Side-chain changes in a minibinder against an HhH-GPD domain-containing protein

The starting design is a 94-residue minibinder with three helices, set against a largely hydrophobic face of an HhH-GPD domain-containing protein.

Target sequence: MATCGRKTANLVLGLGFKIPSICVDTHVHRISNRLGWIRTRTPEQSEESLKIFFPKLYWIELNTILVTFGQNICLPVSPKCSRCAVLKFCKRIKVGISR

Starting design: SHNSSSPSSEEEEELAREFEKQGVSPEMIEMLIAIVPQVVDIYEERLEESKRSSESSEEEIEELERFLRMMKRLLKILNKMYDNIEKAMKKKNN

The two are predicted to dock like this:
């Protein structure tokens, strides 16, 4: 369900380099830290921390929710905070310039 | 049967109890109630586009529909949890 790692890994392998096949979900990491849900340094730490709070049945869906949100609204650079429905609750941790 | 509720109502109650047991904060619940509808809107657009496209498979459309059903169910669970927390806070005031 995470979309970030599979296509990226395939592209790099086509260039003759081998990148670890572990899919690391940077959207989940970025968004959960920005919101103030968790305080972590790596995507793996973020996924482990979030599993404490959320039922296993919804781990895949939570990942999909945050990836979709990160691709369309809470962008890596210049997030669309003016259109974000959660703006009034968001801690905006490490959020710089937004739009 | 005496219960005309959907087959998922017991599953929704179990999920709500599981969320509460894990200690999801009221703030996290409020944020998800705000985020989930925005994601639903995005997926509904994707579903509409996939239904118009001859390139989309039935499996892809079914996955989108399954995800939307799960999100709408999750939103019901989140709203119920939030209502329960709000009611508990009002009882303390009384």
């Amino acid at each position: 369900m995470a979309t970030c790692g599979r296509k990226t890994a395939n592209l790099v392998l086509g260039l003759g380099f081998k990148i670890p096949s572990i899919c690391v979900d940077t959207h989940v990491h970025r968004i959960s830290n920005r919101l103030g849900w968790i305080r972590t340094r790596t995507p793996e730490q973020s996924e482990e921390s979030l599993k404490i709070f959320f039922p296993k049945l919804y781990w895949i869906e939570l990942n999909t929710i945050l990836v979709t949100f990160g691709q369309n609204i809470c962008l890596p650079v210049s997030p669309k905070c003016s259109r974000c429905a959660v703006l009034k609750f968001c801690k905006r941790i490490k959020v710089g310039i937004s739009r | 049967s005496h219960n005309s509720s959907s087959p998922s109502s017991e599953e929704e109650e179990e999920l709500a109890r599981e969320f509460e047991k894990q200690g999801v904060s009221p703030e996290m619940i409020e944020m998800l109630i705000a985020i989930v509808p925005q994601v639903v809107d995005i997926y509904e657009e994707r579903l509409e586009e996939s239904k118009r496209s001859s390139e989309s498979s039935e499996e892809e459309i079914e996955e989108l529909e399954r995800f939307l059903r799960m999100m709408k169910r999750l939103l019901k669970i989140l709203n119920k949890m939030y209502d329960n927390i709000e009611k508990a806070m009002k009882k303390k005031n009384n």

The binder's second helix does most of the touching, running from the target's Trp37 and Phe54, past Val86 and Phe89, to Ile65 and Thr68. The first helix and the loop after it cover the target's Phe53 to Pro55 and Tyr58, while the third lies against Tyr58, Glu61, Thr64 and Ile65. All structures and effects described here are computed by modelling, not measured. Each variant mutates the template, meaning the best binder so far, and is compared with it.

Once methionine 31 to alanine is in the sequence, predicted affinity is about the same. In the second helix, Met31 reaches the target's Leu35, Trp37, Val86 and Phe89, whereas alanine touches only Trp37. The long side chain appears dispensable despite its reach, but the template keeps it.

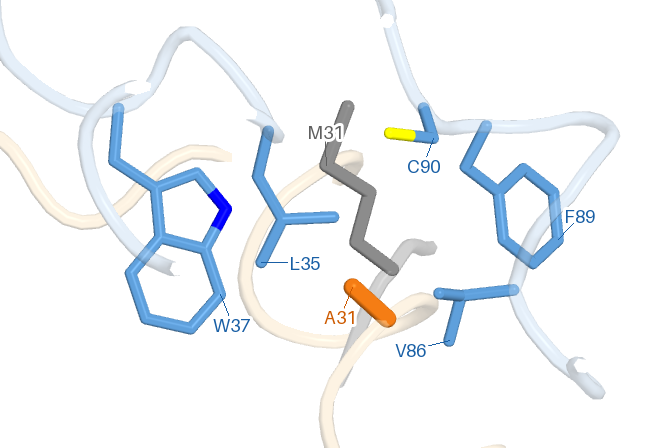
Methionine 31 to alanine near the target's Leu35, Trp37, Val86 and Phe89, with the old side chain gray, the new one orange and target residues blue. These views use one predicted model apiece and draw its polar contacts as dashes; a bond that most other predictions lack is treated as absent in the text.

The outcome of phenylalanine 19 to methionine with valine 39 to proline is a predicted loss of binding. In the first helix, Met19 keeps the target's Pro55 but gives up Phe54. Pro39 still meets the target's Ile65 and Thr68, but the neighbouring Gln38 loses its hydrogen bonds to the target backbone at Arg83 and Ala85. Proline lacks an amide hydrogen and may distort the second helix, though the two mutations cannot be judged separately.

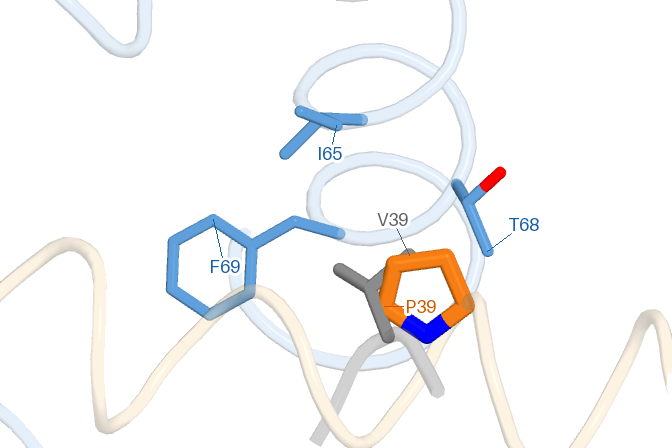
Valine 39 to proline beside the target's Ile65, Thr68 and Phe69.

Leucine 15 to phenylalanine with arginine 46 to lysine may leave the binder about as potent as the template, by prediction. In the first helix, Phe15 loses the contact leucine makes with the target's Tyr58. In the second, Lys46 gives up arginine's glancing contact with the target's Thr68, Gln71 and Asn72. These contacts seem to contribute little here.

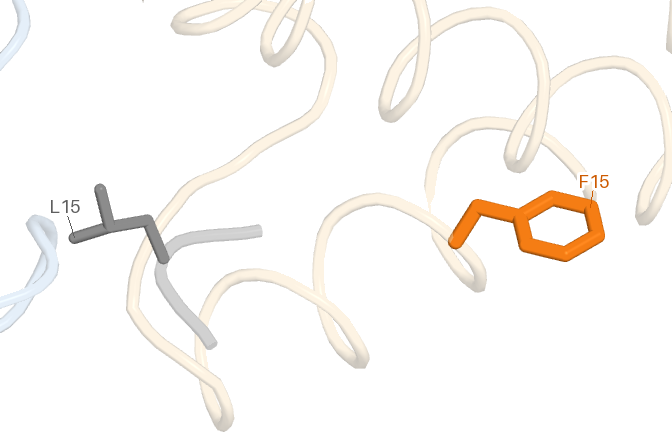
Leucine 15 to phenylalanine, with the old binder laid onto the new pose and no target residue close enough to draw.

Introduced into the third helix, leucine 74 to methionine is a neutral change for predicted binding. The flexible methionine keeps the target's Tyr58 and also reaches Ile65. Either hydrophobic side chain seems to serve, and leucine stays.

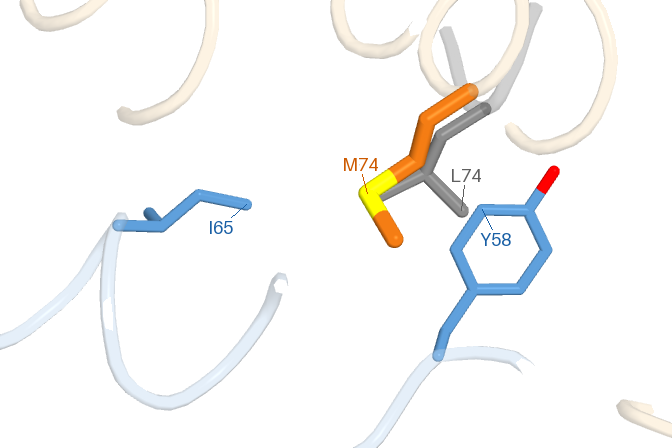
Leucine 74 to methionine beside the target's Tyr58 and Ile65.

Engineered into the template, glutamate 27 to aspartate preserves modelled binding. Glu27, early in the second helix, forms a salt bridge with the target's Lys91, and the shorter aspartate makes no lasting contact. The bridge is probably worth little, as is common where water competes for the charges.

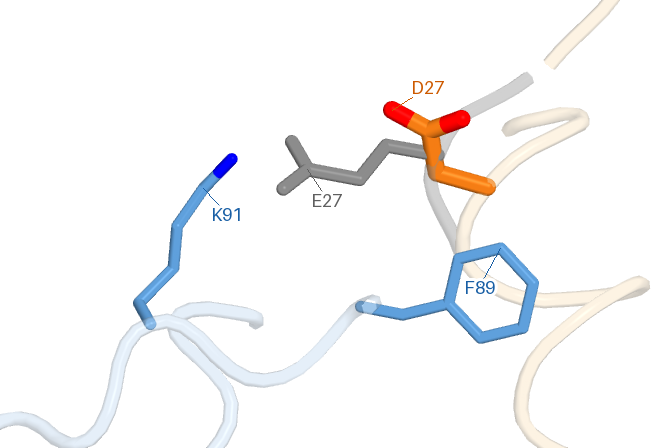
Glutamate 27 to aspartate near the target's Phe89 and Lys91.

Once glutamine 22 to phenylalanine and phenylalanine 67 to tyrosine are in the sequence, predicted affinity is higher. In the binder's loop, Gln22 touches only the target's Phe53, while Phe22 spreads over Phe53, Phe54 and Pro55. The adjacent Gly23 gains a backbone-to-backbone hydrogen bond with the target's Ile52. In the third helix, Tyr67 rests on the target's Thr64 as phenylalanine does. An aromatic ring on a nonpolar patch is a plausible source of the gain, but neither mutation is tested alone. Both enter the template.

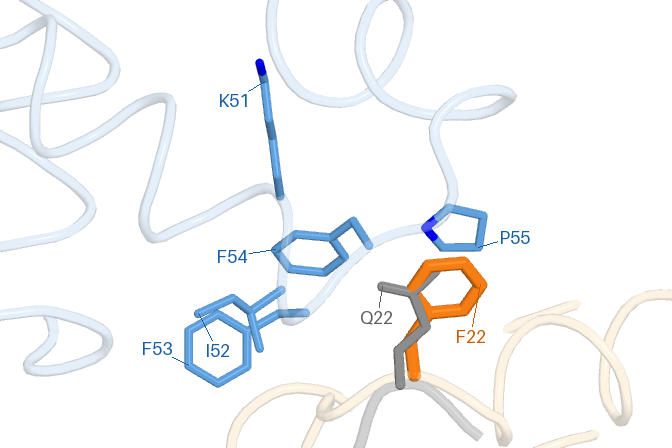
Glutamine 22 to phenylalanine beside the target's Ile52, Phe53, Phe54 and Pro55.

The computed outcome of serine 5 to proline is essentially no change in binding. Neither residue holds a contact with the target from this position in the binder's N-terminal tail.

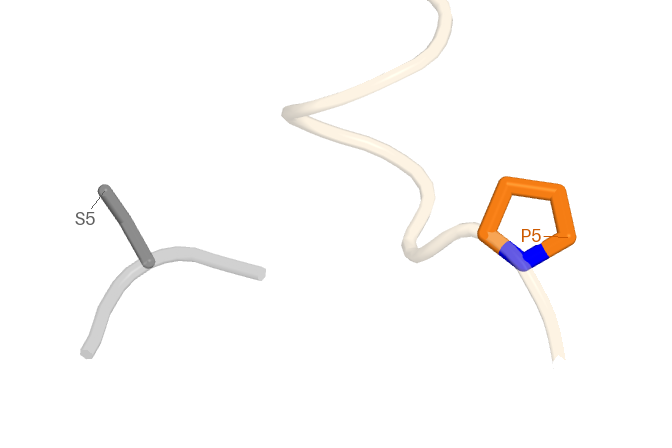
Serine 5 to proline, with the old binder overlaid on the new pose and no target residue in drawing range.

Alanine 34 to leucine is expected to leave the binder about equally potent. From the second helix, alanine touches the target's Ala85 and Val86, and leucine adds Phe89. There appears to be room for the larger group but no clear reward, so alanine stays.

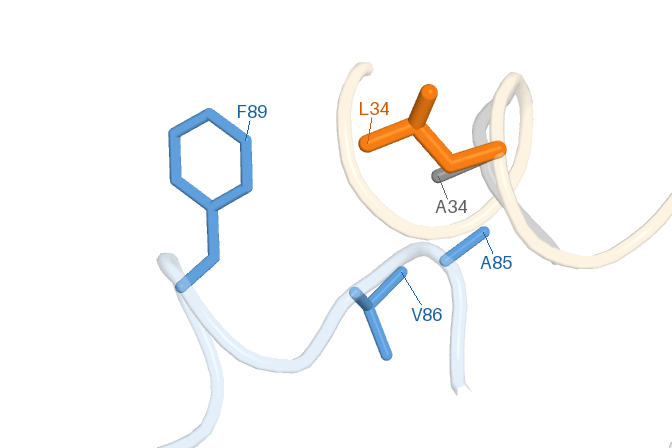
Alanine 34 to leucine against the target's Ala85, Val86 and Phe89.

Introduced together, leucine 15 to phenylalanine and alanine 34 to leucine are neutral for predicted binding. Phe15 settles against the target's Tyr58, which Leu15 only grazes in this template, and Leu34 again reaches the target's Phe89. Extra hydrophobic contact at both sites is not enough to displace the template.

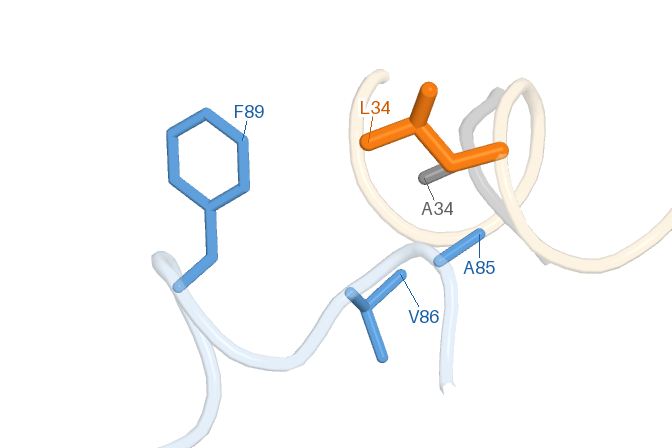
Alanine 34 to leucine in the double mutant, with the target's Ala85, Val86 and Phe89.

Engineered into the template, glycine 23 to arginine and tyrosine 43 to glutamate roughly preserve modelled binding. Arg23 loses the loop's backbone hydrogen bond to the target's Ile52. In the second helix, Glu43 both touches and hydrogen-bonds to the target's Thr68, as tyrosine does. This suggests that neither the loop bond nor the ring at 43 is essential. Neither mutation is kept.

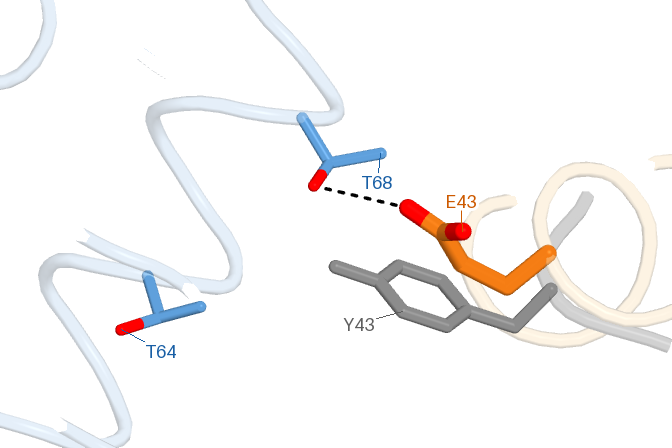
Tyrosine 43 to glutamate near the target's Thr64 and Thr68.

Once glutamate 11 to aspartate and leucine 15 to phenylalanine are in the sequence, expected affinity is about unchanged. Position 11, in the first helix, stays clear of the target with either acid. Phe15 now lies against the target's Leu57 as well as Tyr58, again without evident benefit.

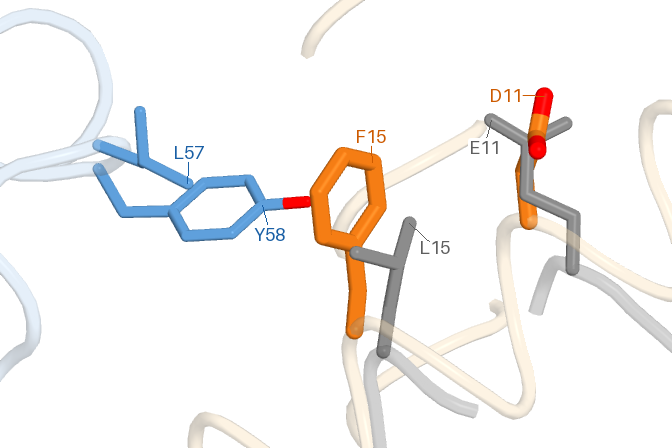
Leucine 15 to phenylalanine and glutamate 11 to aspartate, with the target's Leu57 and Tyr58.

The outcome of glutamate 14 to arginine is a predicted improvement in binding. Neither side chain makes steady contact with the target, and the binder's Tyr43 loses its hydrogen bond to the target's Thr68, so the contacts do not explain the gain. One possibility is that a positive charge eases repulsion within the glutamate-rich first helix. Arg14 joins the template.

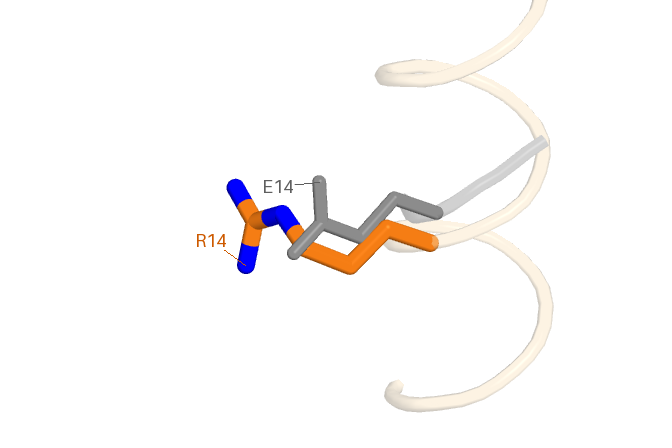
Glutamate 14 to arginine, with no target residue near enough to draw.

Phenylalanine 22 to arginine is predicted to render the binder less potent. Arginine still lies across the target's Phe53, Phe54 and Pro55, and adds hydrogen bonds to its backbone at Lys51 and Phe54. However, the binder's Gly23 loses its bond to the target's Ile52, and Leu74 parts from the target's Leu62. The patch appears to prefer a nonpolar ring to a charged group, even one that offers hydrogen bonds. Phe22 stays.

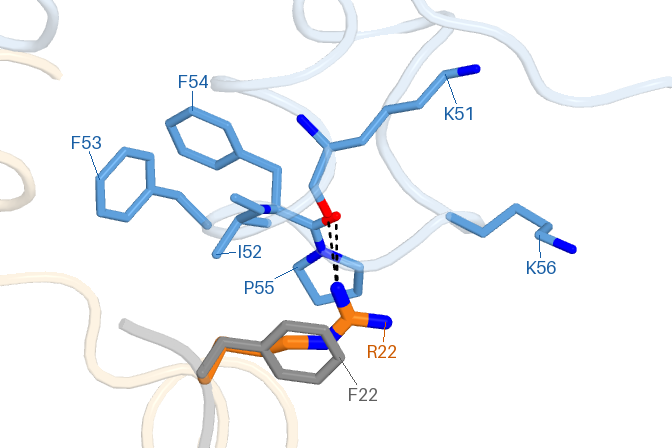
Phenylalanine 22 to arginine beside the target's Lys51, Phe53, Phe54 and Pro55.

Introduced into this template, serine 4 to phenylalanine with leucine 15 to phenylalanine is a setback for computed binding. The tail position stays off the target either way. Phe15 rests on the target's Tyr58, where leucine only brushes Leu57 and Tyr58, but the binder's Leu74 again loses the target's Leu62. This pair alone cannot show which mutation is responsible.

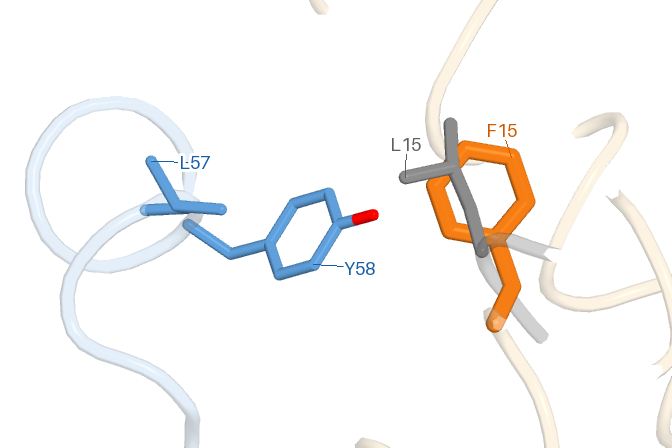
Leucine 15 to phenylalanine with the target's Leu57 and Tyr58.

Engineered into the template that now carries Arg14, serine 5 to proline again preserves predicted binding. The position remains out of contact with the target, and serine is retained.

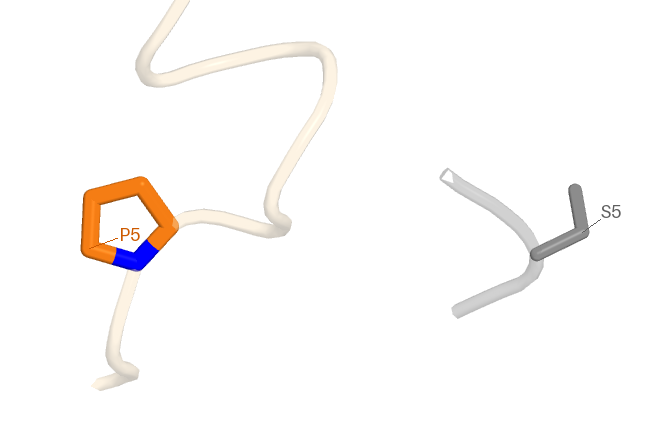
Serine 5 to proline, with the old binder superposed on the new pose and no target residue close enough to show.

Once leucine 32 to alanine is in the sequence, predicted affinity is far lower. Leu32 extends from the second helix to the target's Trp37, Phe54 and Leu62, and alanine reaches none of them. Along the same helix, Glu27, Ala34 and Val36 lose their respective contacts with the target's Lys91, Val86 and Ile65. Leucine probably fills a hydrophobic hollow that seats the whole helix, and it stays in the template.

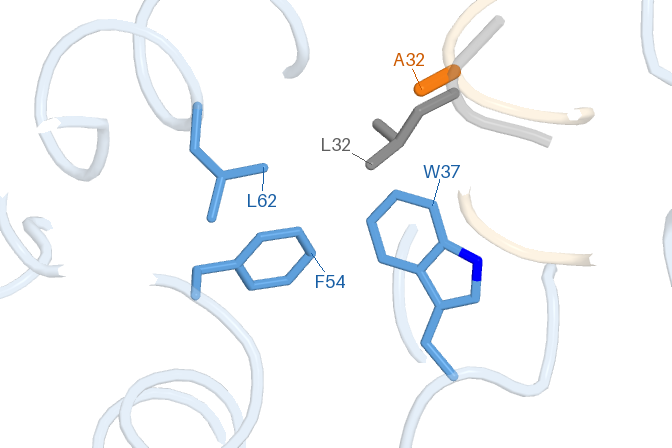
Leucine 32 to alanine facing the target's Trp37, Phe54 and Leu62.

The outcome of leucine 15 to phenylalanine on its own is a loss of modelled binding. The ring only skims the target's Tyr58, and the binder's Leu74 once more leaves the target's Leu62. This mutation could therefore account for the loss seen alongside Phe4. Since it is neutral in combinations on earlier templates, its cost may depend on the surrounding sequence. Leu15 stays.

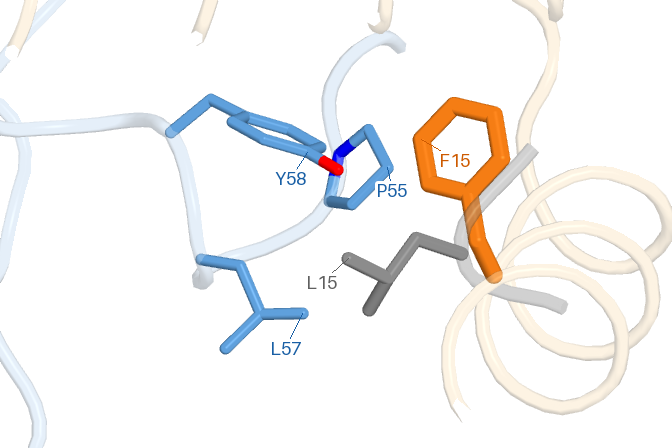
Leucine 15 to phenylalanine near the target's Pro55, Leu57 and Tyr58.

Methionine 28 to phenylalanine is expected to render the binder far less potent. Both residues reach from the second helix to the target's Trp37, Phe53 and Phe54, but the surroundings suffer. The binder's Phe22 loses the target's Phe53, Gly23 its bond to Ile52, and Glu27 its bridge to Lys91. A flexible chain probably fits among these aromatics where a rigid ring pushes its neighbours out of place. Met28 stays.

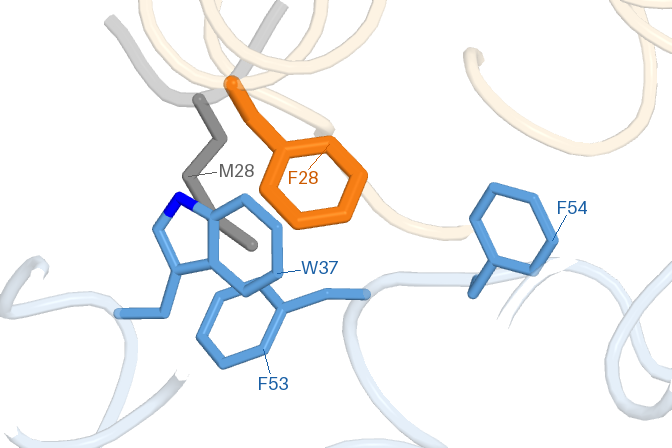
Methionine 28 to phenylalanine among the target's Trp37, Phe53 and Phe54.

The best design overall carries glutamate 14 to arginine, glutamine 22 to phenylalanine and phenylalanine 67 to tyrosine. It is predicted to bind far better than the starting design, and its interface is modelled with confidence.

Final design: SHNSSSPSSEEEERLAREFEKFGVSPEMIEMLIAIVPQVVDIYEERLEESKRSSESSEEEIEELERYLRMMKRLLKILNKMYDNIEKAMKKKNN

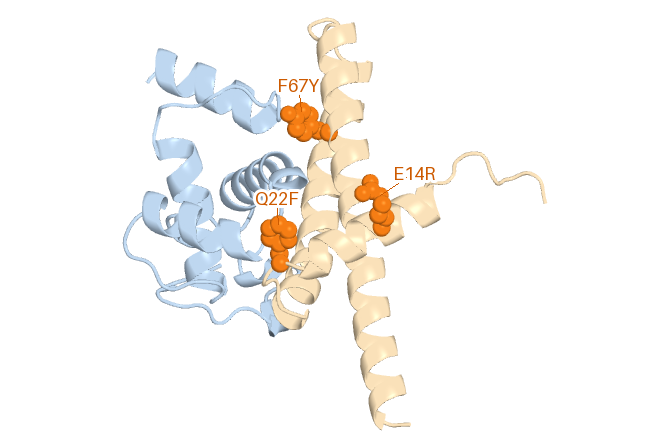
The whole final complex, with the target pale blue, the binder pale orange and side chains that differ from the start as orange spheres.

The predictions favor a close hydrophobic fit around the target's Trp37, Phe53, Phe54 and Pro55. On the binder, that means a flexible methionine at 28, a side chain with leucine's reach at 32, and phenylalanine rather than arginine at 22. They also favor arginine over glutamate at 14, for reasons the contacts do not reveal. The binder's Ile35, Gln38, Val39 and Ile42 extend the interface along the second helix, and Tyr67 and Leu74 along the third, though their individual importance is not established. Positions 27, 31, 34 and 74 tolerate the substitutions tried, and added contact does not by itself improve predicted binding. The changes to avoid are shrinking Leu32, placing a rigid ring at 28, putting arginine at 22 and, in the final sequence, using phenylalanine at 15. Proline at 39 and methionine at 19 are disfavored as a pair.